# Substitutions in a minibinder against an archease domain-containing protein

The target is an archease domain-containing protein from unclassified Candidatus Omnitrophota.

Target sequence: MKKFELIEHTADIGVRVYAEDLKELFKNSAQALISLLVNEKKEGRKEKAIKLEAESLEELLVNWLNELISLFFAEKFLFCSCDLEIKENKPLKTLEAKIKGIDFDPYSNKINMEIKAATYHNLKIKKKQDKLEVDIIFDI

Starting binder sequence: GEEEDDEEDEEFEEALKELAKFLRKAQRIAAKAEAKGNPDGKELRDLVWEMMELFWEVNLDPEKRKELLKKMLDVKKEIEEVIKRIKESQ

Predicted complex (target, then binder):
């Protein structure tokens, strides 16, 4: 199944992400972000833990992607892969992830695109034919 | 000497760690404010990006650590002012 694709948007950039469940949707969304940030896939062994809470799945997704953006630009940590769990408890939904990545060396590597943030613009996780889909618009 | 240098490096790294925690919180506030249509949300997002650029710069040029930390603290002050306005409007 296709994990993501670029979508047309005016002054920003967007992706449409496909998945069979929420765990895969969040993983594929992270991979889409990384593919915009750098051109080449990397494998990483450096580990970090992330724990996030939000009132909605959409807010949780934005917080997830924005955490990865800040790790990259503020700490030079480039996300590669993860194991994650999402719990849809009330009133808060939670994400717990063990992420793997690399220390990004800006002297020897170039970024493809400066992505400032994931946004809420038209953000809605949709179910189509028993699969999940979300359009994500990034501010550049 | 060397022990003094290690102590200064530890203080600098701790300051960066605290600034990174602050920045992540500010980023979430900015995103939520923009979702609600608050124009201060965009202002906050721009300041958060300015801080990220300073983080990127400090990692590229450690000889400018003191200068860049001072700029980061100035941007943090601006961020705090915008966050205050957002909270007062909500």

Every structure and every effect on binding described here is predicted by a model rather than measured.

## Arg45→His

What does Arg45→His, on the binder's second helix, do to the starting design?

Result: The design ranks about the same, so the start remains the baseline. Arginine's salt bridge with target Asp139 becomes a hydrogen bond from histidine, which suggests that either kind of polar contact serves here.

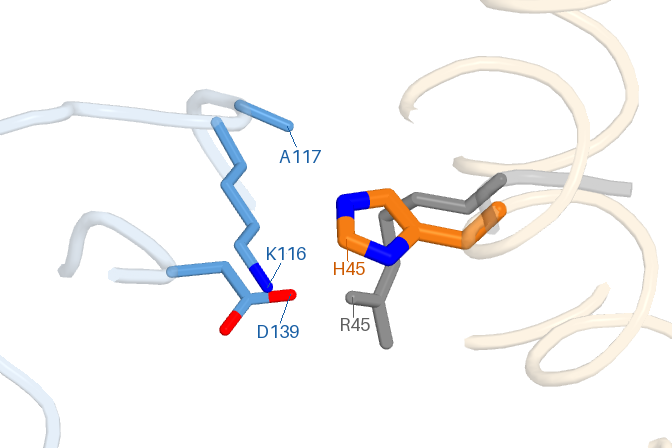
Arg45→His near target Lys116, Ala117 and Asp139, with the old side chain gray, the new one orange and target residues blue. Each close-up shows one of several predicted models, with close polar atoms joined by dashes; the text goes by what most predictions agree on, which may be fewer bonds.

## Asn59→Ser

How does Asn59→Ser fare, farther along the second helix?

Result: It comes out ahead in the prediction and becomes the baseline. Serine rests against target Lys76, as asparagine does. The benefit may be indirect: binder Gln27 gains hydrogen bonds to the target's Ser70 and Asn66 backbone, and binder Lys32 adds a salt bridge with target Glu55.

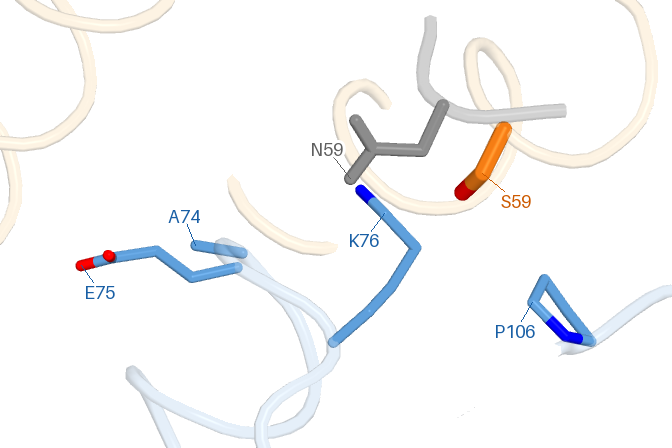
Asn59→Ser beside target Ala74, Glu75, Lys76 and Pro106.

## Phe55→Val

What follows when Phe55→Val replaces a ring on the second helix with a short, branched side chain?

Result: The design ranks worse, and Phe55 stays. Phenylalanine lies against target Ala74, whereas valine only grazes Ala74 and Phe73, so it is probably too short. Contacts also shift elsewhere, with binder Lys32 losing its salt bridge to target Glu59.

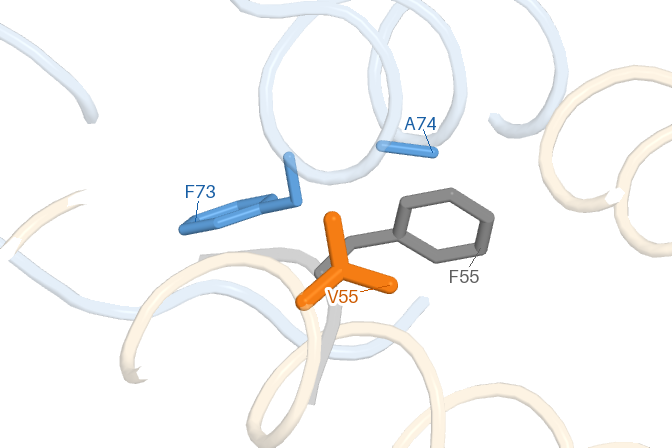
Phe55→Val with target Phe73 and Ala74.

## Gln27→Leu and Phe55→Lys

How do Gln27→Leu on the first helix and Phe55→Lys on the second do together?

Result: The pair scores far below the baseline and is dropped. The model cannot place this binder reliably, so its new contacts are unknown. Leucine cannot make glutamine's side-chain hydrogen bonds to target Asn66 and Ser70, and lysine replaces the ring on target Ala74 with a charge. Either could contribute.

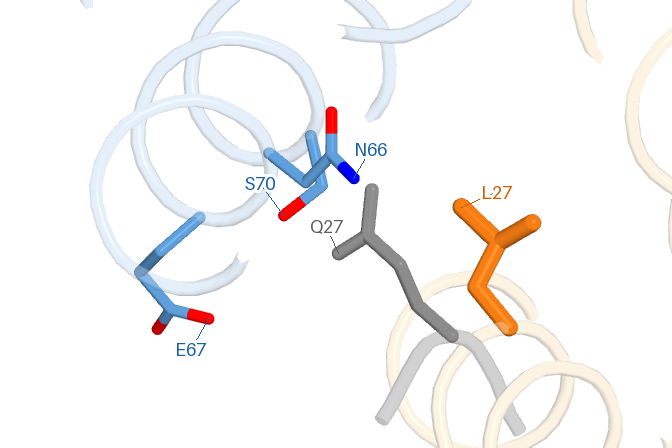
Gln27→Leu with target Asn66, Glu67 and Ser70.

## Glu34→Tyr and Leu60→Phe

What about adding an aromatic ring to each of these helices, with Glu34→Tyr and Leu60→Phe?

Result: By the model, this design is less likely to bind, and neither substitution is kept. Tyrosine gives up glutamate's contact with target Tyr120. Phenylalanine leans on target Tyr107 instead of Pro106, keeping the backbone hydrogen bond to Tyr107. Binder Lys32 also loses its bridge to target Glu55. The step cannot separate the two substitutions.

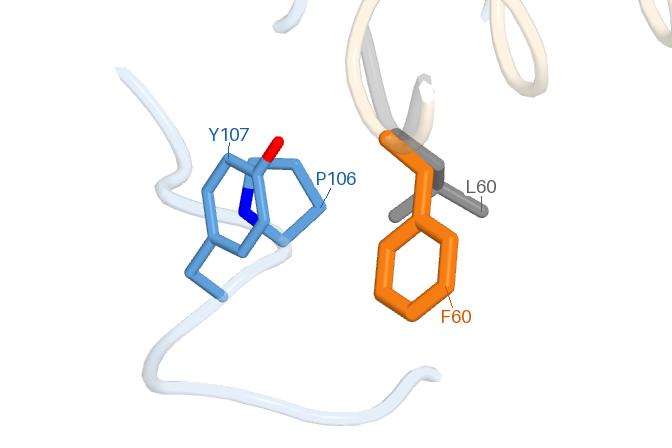
Leu60→Phe beside target Pro106 and Tyr107.

## Trp49→Gln and Glu53→Lys

What happens with Trp49→Gln and Glu53→Lys, a turn apart on the second helix?

Result: The design comes out far behind in the prediction, so the baseline stands. Tryptophan spans target Phe73, Glu114, Ile115 and Lys116, while glutamine reaches only Lys116. Lysine removes a like-charge pairing with target Glu114 but hardly reaches that residue. Losing the broad ring is the likelier cause, though it is not tested alone.

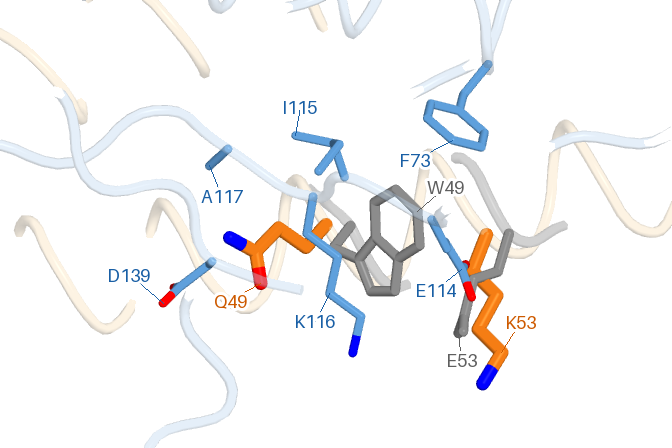
Trp49→Gln and Glu53→Lys with target Phe73, Glu114, Ile115 and Lys116.

## Asp46→Trp

Where does Asp46→Trp, on the second helix, leave the design?

Result: It ranks worse and is set aside. Aspartate sits close to the like charge of target Asp139, and tryptophan finds no lasting contact with the target. Removing a repulsion would be expected to help, so the contacts do not explain this outcome.

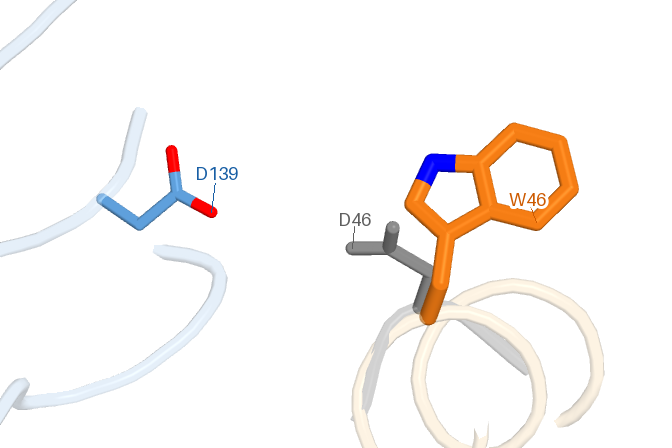
Asp46→Trp with target Asp139.

## Ala35→Val

What is the effect of Ala35→Val on the first helix?

Result: The prediction is essentially unchanged, and alanine stays. Both side chains rest on target Tyr120, and valine's extra carbons find no new partner. Binder Gln27 loses its hydrogen bond to target Ser70 at no evident cost.

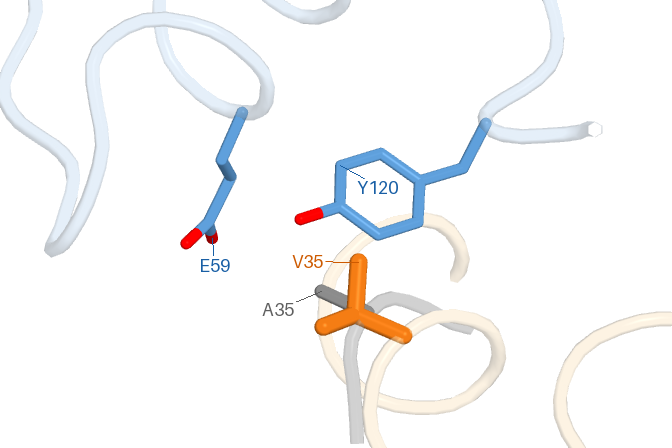
Ala35→Val near target Glu59 and Tyr120.

## Lys32→Arg

Does Lys32→Arg, one positive residue for another on the first helix, make a difference?

Result: It scores above the baseline and is carried forward. Arginine keeps the salt bridges with target Glu55 and Glu59 and also presses against both residues. Its broad, flat guanidinium group plausibly fits this acidic pair more closely than lysine's compact amine.

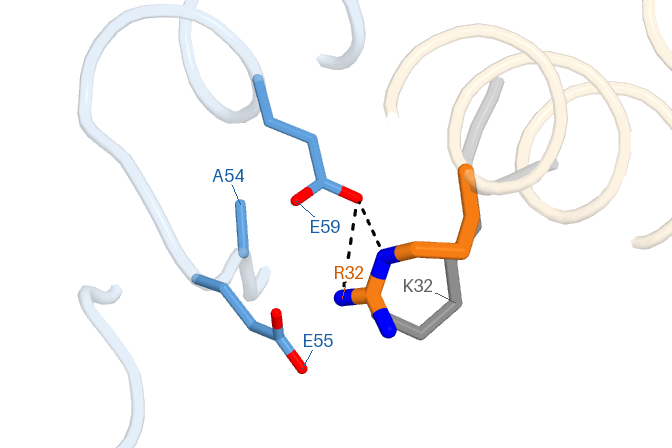
Lys32→Arg with target Ala54, Glu55 and Glu59.

## Ala31→Val

How does the binder respond to Ala31→Val at the neighboring position?

Result: It comes out behind in the prediction, so Ala31 remains. Alanine's backbone hydrogen bond to target Tyr120 gives way to simple packing. Binder Gln27 also trades its hydrogen bonds with target Asn66 and Ser70 for one to the Lys116 backbone, suggesting that the added bulk shifts how the helix sits.

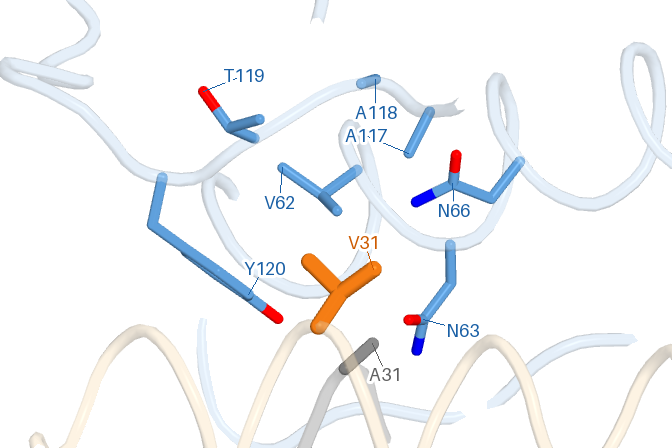
Ala31→Val among target Val62, Asn63, Asn66 and Tyr120.

## Phe55→Arg and Leu60→Phe

What do Phe55→Arg and Leu60→Phe do together on the second helix?

Result: The design ranks far worse and is discarded. Arginine hydrogen-bonds to the backbone of target Ala74, but it loses the ring's packing there and brings a positive charge close to target Lys76. Phe60 retains leucine's contacts with target Pro106 and Tyr107. That points toward position 55, without isolating it.

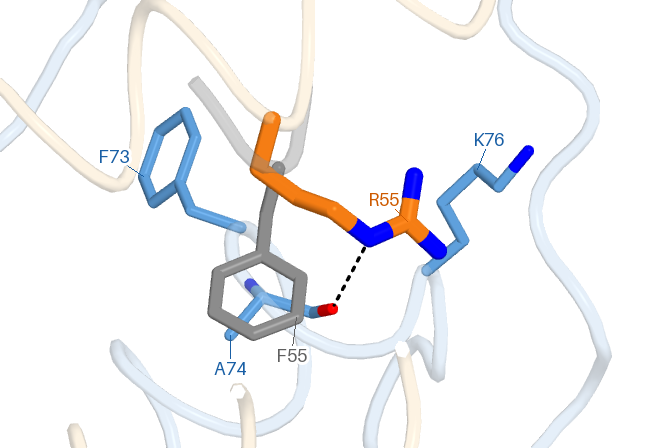
Phe55→Arg near target Phe73, Ala74 and Lys76.

## Arg45→Met

What if Arg45→Met makes this second-helix position nonpolar?

Result: The model finds binding less likely, and arginine is retained. Methionine still touches target Ala117 but loses the salt bridge and packing with Asp139, and some first-helix contacts go too. Since histidine holds level with a hydrogen bond, a polar partner for Asp139 appears to be what matters.

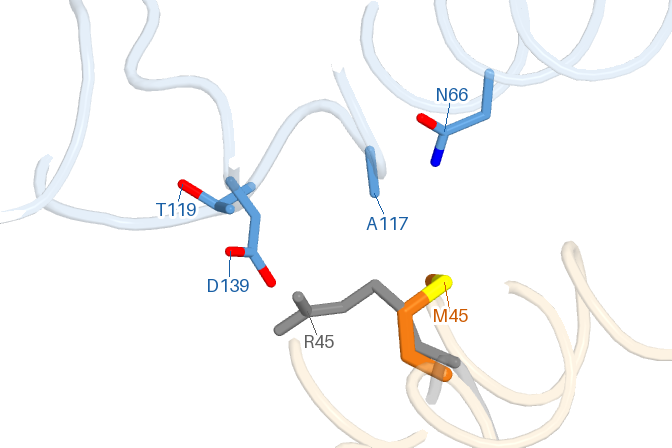
Arg45→Met with target Asn66, Ala117, Thr119 and Asp139.

## Ala35→Met

How does a longer side chain on the first helix, Ala35→Met, compare?

Result: It scores about level with the baseline and is not adopted. Methionine reaches target Glu59 as well as Tyr120. However, binder Arg32 stops packing against Glu59, and binder Gln27 and Ala31 each lose a hydrogen bond, so gains and losses may cancel.

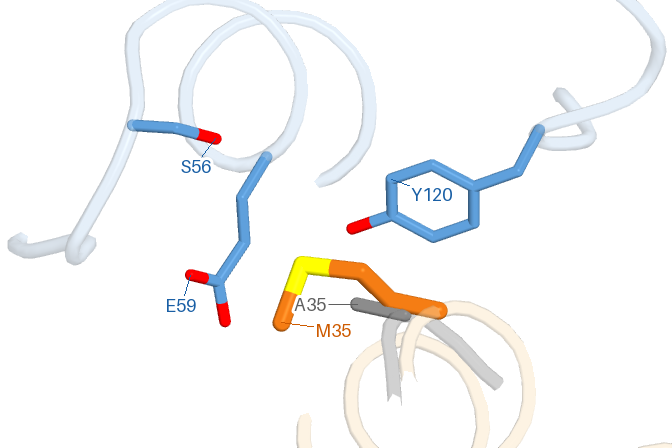
Ala35→Met near target Ser56, Glu59 and Tyr120.

## Val58→Ser and Ser59→Phe

What comes of the adjacent second-helix substitutions Val58→Ser and Ser59→Phe?

Result: The design ranks better, and both enter the baseline. Position 58 has no stable target contact before or after. Phe59 keeps serine's contact with target Lys76 and extends to Ala74, although binder Trp49 loses touch with target Ile115. The ring's wider coverage is a plausible reason, but a contribution from Ser58 cannot be excluded.

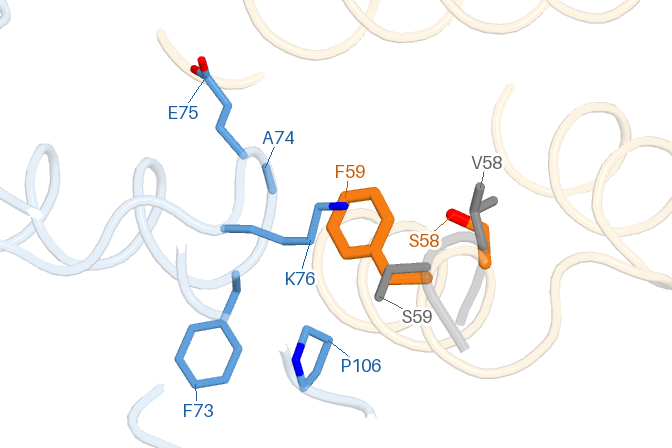
Ser59→Phe and Val58→Ser with target Ala74, Glu75, Lys76 and Pro106.

## Met52→His

What does Met52→His change by putting a polar ring on the second helix?

Result: The ranking barely moves, and methionine stays. Methionine covers target Ile69, Ser70 and Phe73. Histidine keeps the last two and adds a hydrogen bond to Ser70, while binder Gln27 loses its own bond to that serine. This looks like an even exchange.

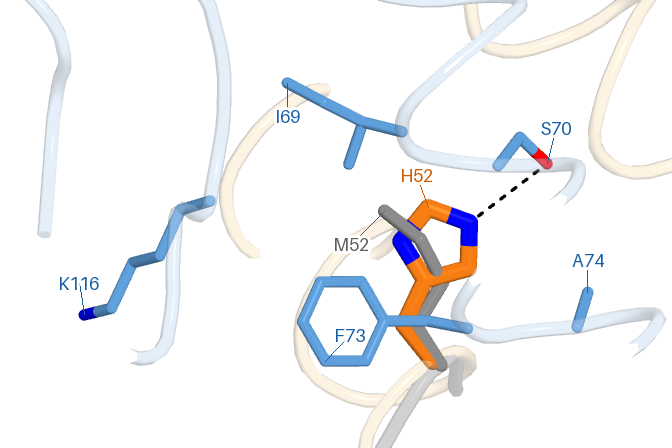
Met52→His with target Ile69, Ser70 and Phe73.

## Arg24→Lys

Does Arg24→Lys on the first helix make a difference?

Result: By the model, binding is about as likely as before, so the baseline keeps arginine. Lysine preserves the salt bridges with target Glu67 and Glu75 and adds packing against Glu67 and Leu71. Here the positive charge seems to matter more than the group carrying it.

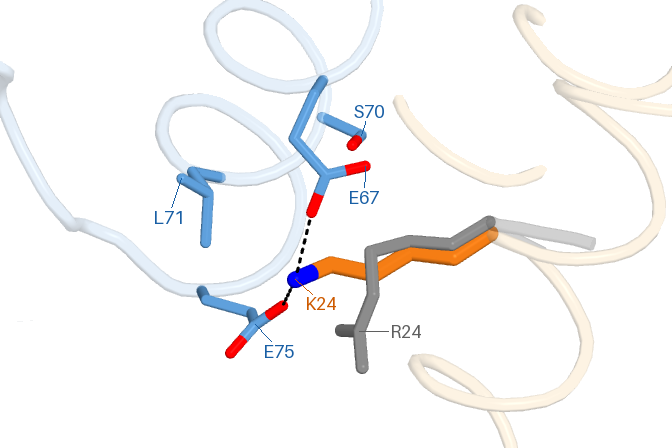
Arg24→Lys near target Glu67, Ser70, Leu71 and Glu75.

## Ala31→Val and Lys42→Arg

How does Ala31→Val fare when joined by Lys42→Arg on the second helix?

Result: The pair scores below the baseline and is left out. Valine now lies against target Val62, and the backbone hydrogen bond to target Tyr120 again disappears, as does binder Glu34's contact with that tyrosine. Arg42 only brushes target Asp139, where lysine has no regular contact. Valine ranks worse alone too, making it the probable cause.

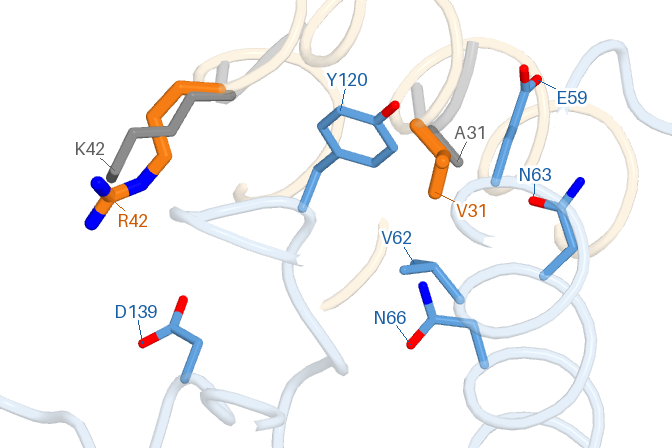
Ala31→Val and Lys42→Arg with target Val62, Tyr120 and Asp139.

## Arg28→Asn and Met52→Leu

What is the effect of Arg28→Asn on the first helix with Met52→Leu on the second?

Result: This step comes out behind in the prediction, leaving the baseline unchanged. Asparagine loses arginine's salt bridge with target Glu67 and scarcely reaches Asn63. Leucine keeps target Ser70 and Phe73 but exchanges Ile69 for Ala74. The missing bridge is a reasonable suspect, though either substitution could be responsible.

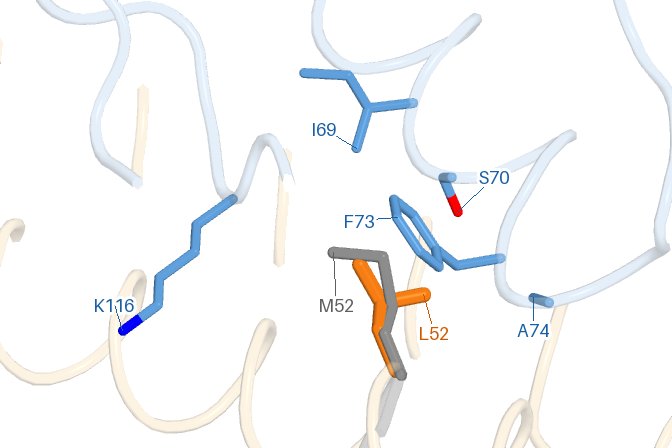
Met52→Leu with target Ile69, Ser70, Phe73 and Ala74.

## Lys32→Arg, Val58→Ser and Asn59→Phe together

The best design overall carries Lys32→Arg, Val58→Ser and Asn59→Phe, the last reached by way of serine. It ranks far better than the start, and the model is confident in its interface.

Final binder sequence: GEEEDDEEDEEFEEALKELAKFLRKAQRIAARAEAKGNPDGKELRDLVWEMMELFWESFLDPEKRKELLKKMLDVKKEIEEVIKRIKESQ

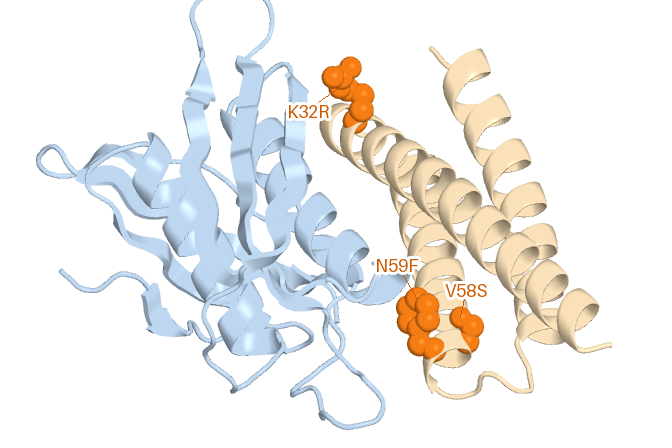
The whole final complex, with the target pale blue, the binder pale orange and side chains that differ from the start as orange spheres.

## What does this target want from a binder?

On the binder's first helix, the predictions favor positive side chains facing the target's glutamates: arginine or lysine at 24 for Glu67 and Glu75, arginine at 32 for Glu55 and Glu59, and probably arginine at 28 for Glu67. Binder Gln27 supplies hydrogen bonds, though the one to target Ser70 appears dispensable. Beside target Tyr120, alanine is preferred to valine at 31, while 35 accepts alanine, valine or methionine.

On the second helix, they favor a polar partner for target Asp139 at 45, followed by large side chains over the patch around target Phe73 and Ala74. These are Trp49, methionine or histidine at 52, Phe55, and Phe59 as tested with Ser58. Binder Trp56, never varied, and Leu60 extend this surface to target Pro106.

The predictions disfavor valine at 31 or 55, methionine at 45 and tryptophan at 46. The largest predicted losses come from paired substitutions that remove Trp49 or put a positive charge at 55, so both are best avoided, although neither is tested alone.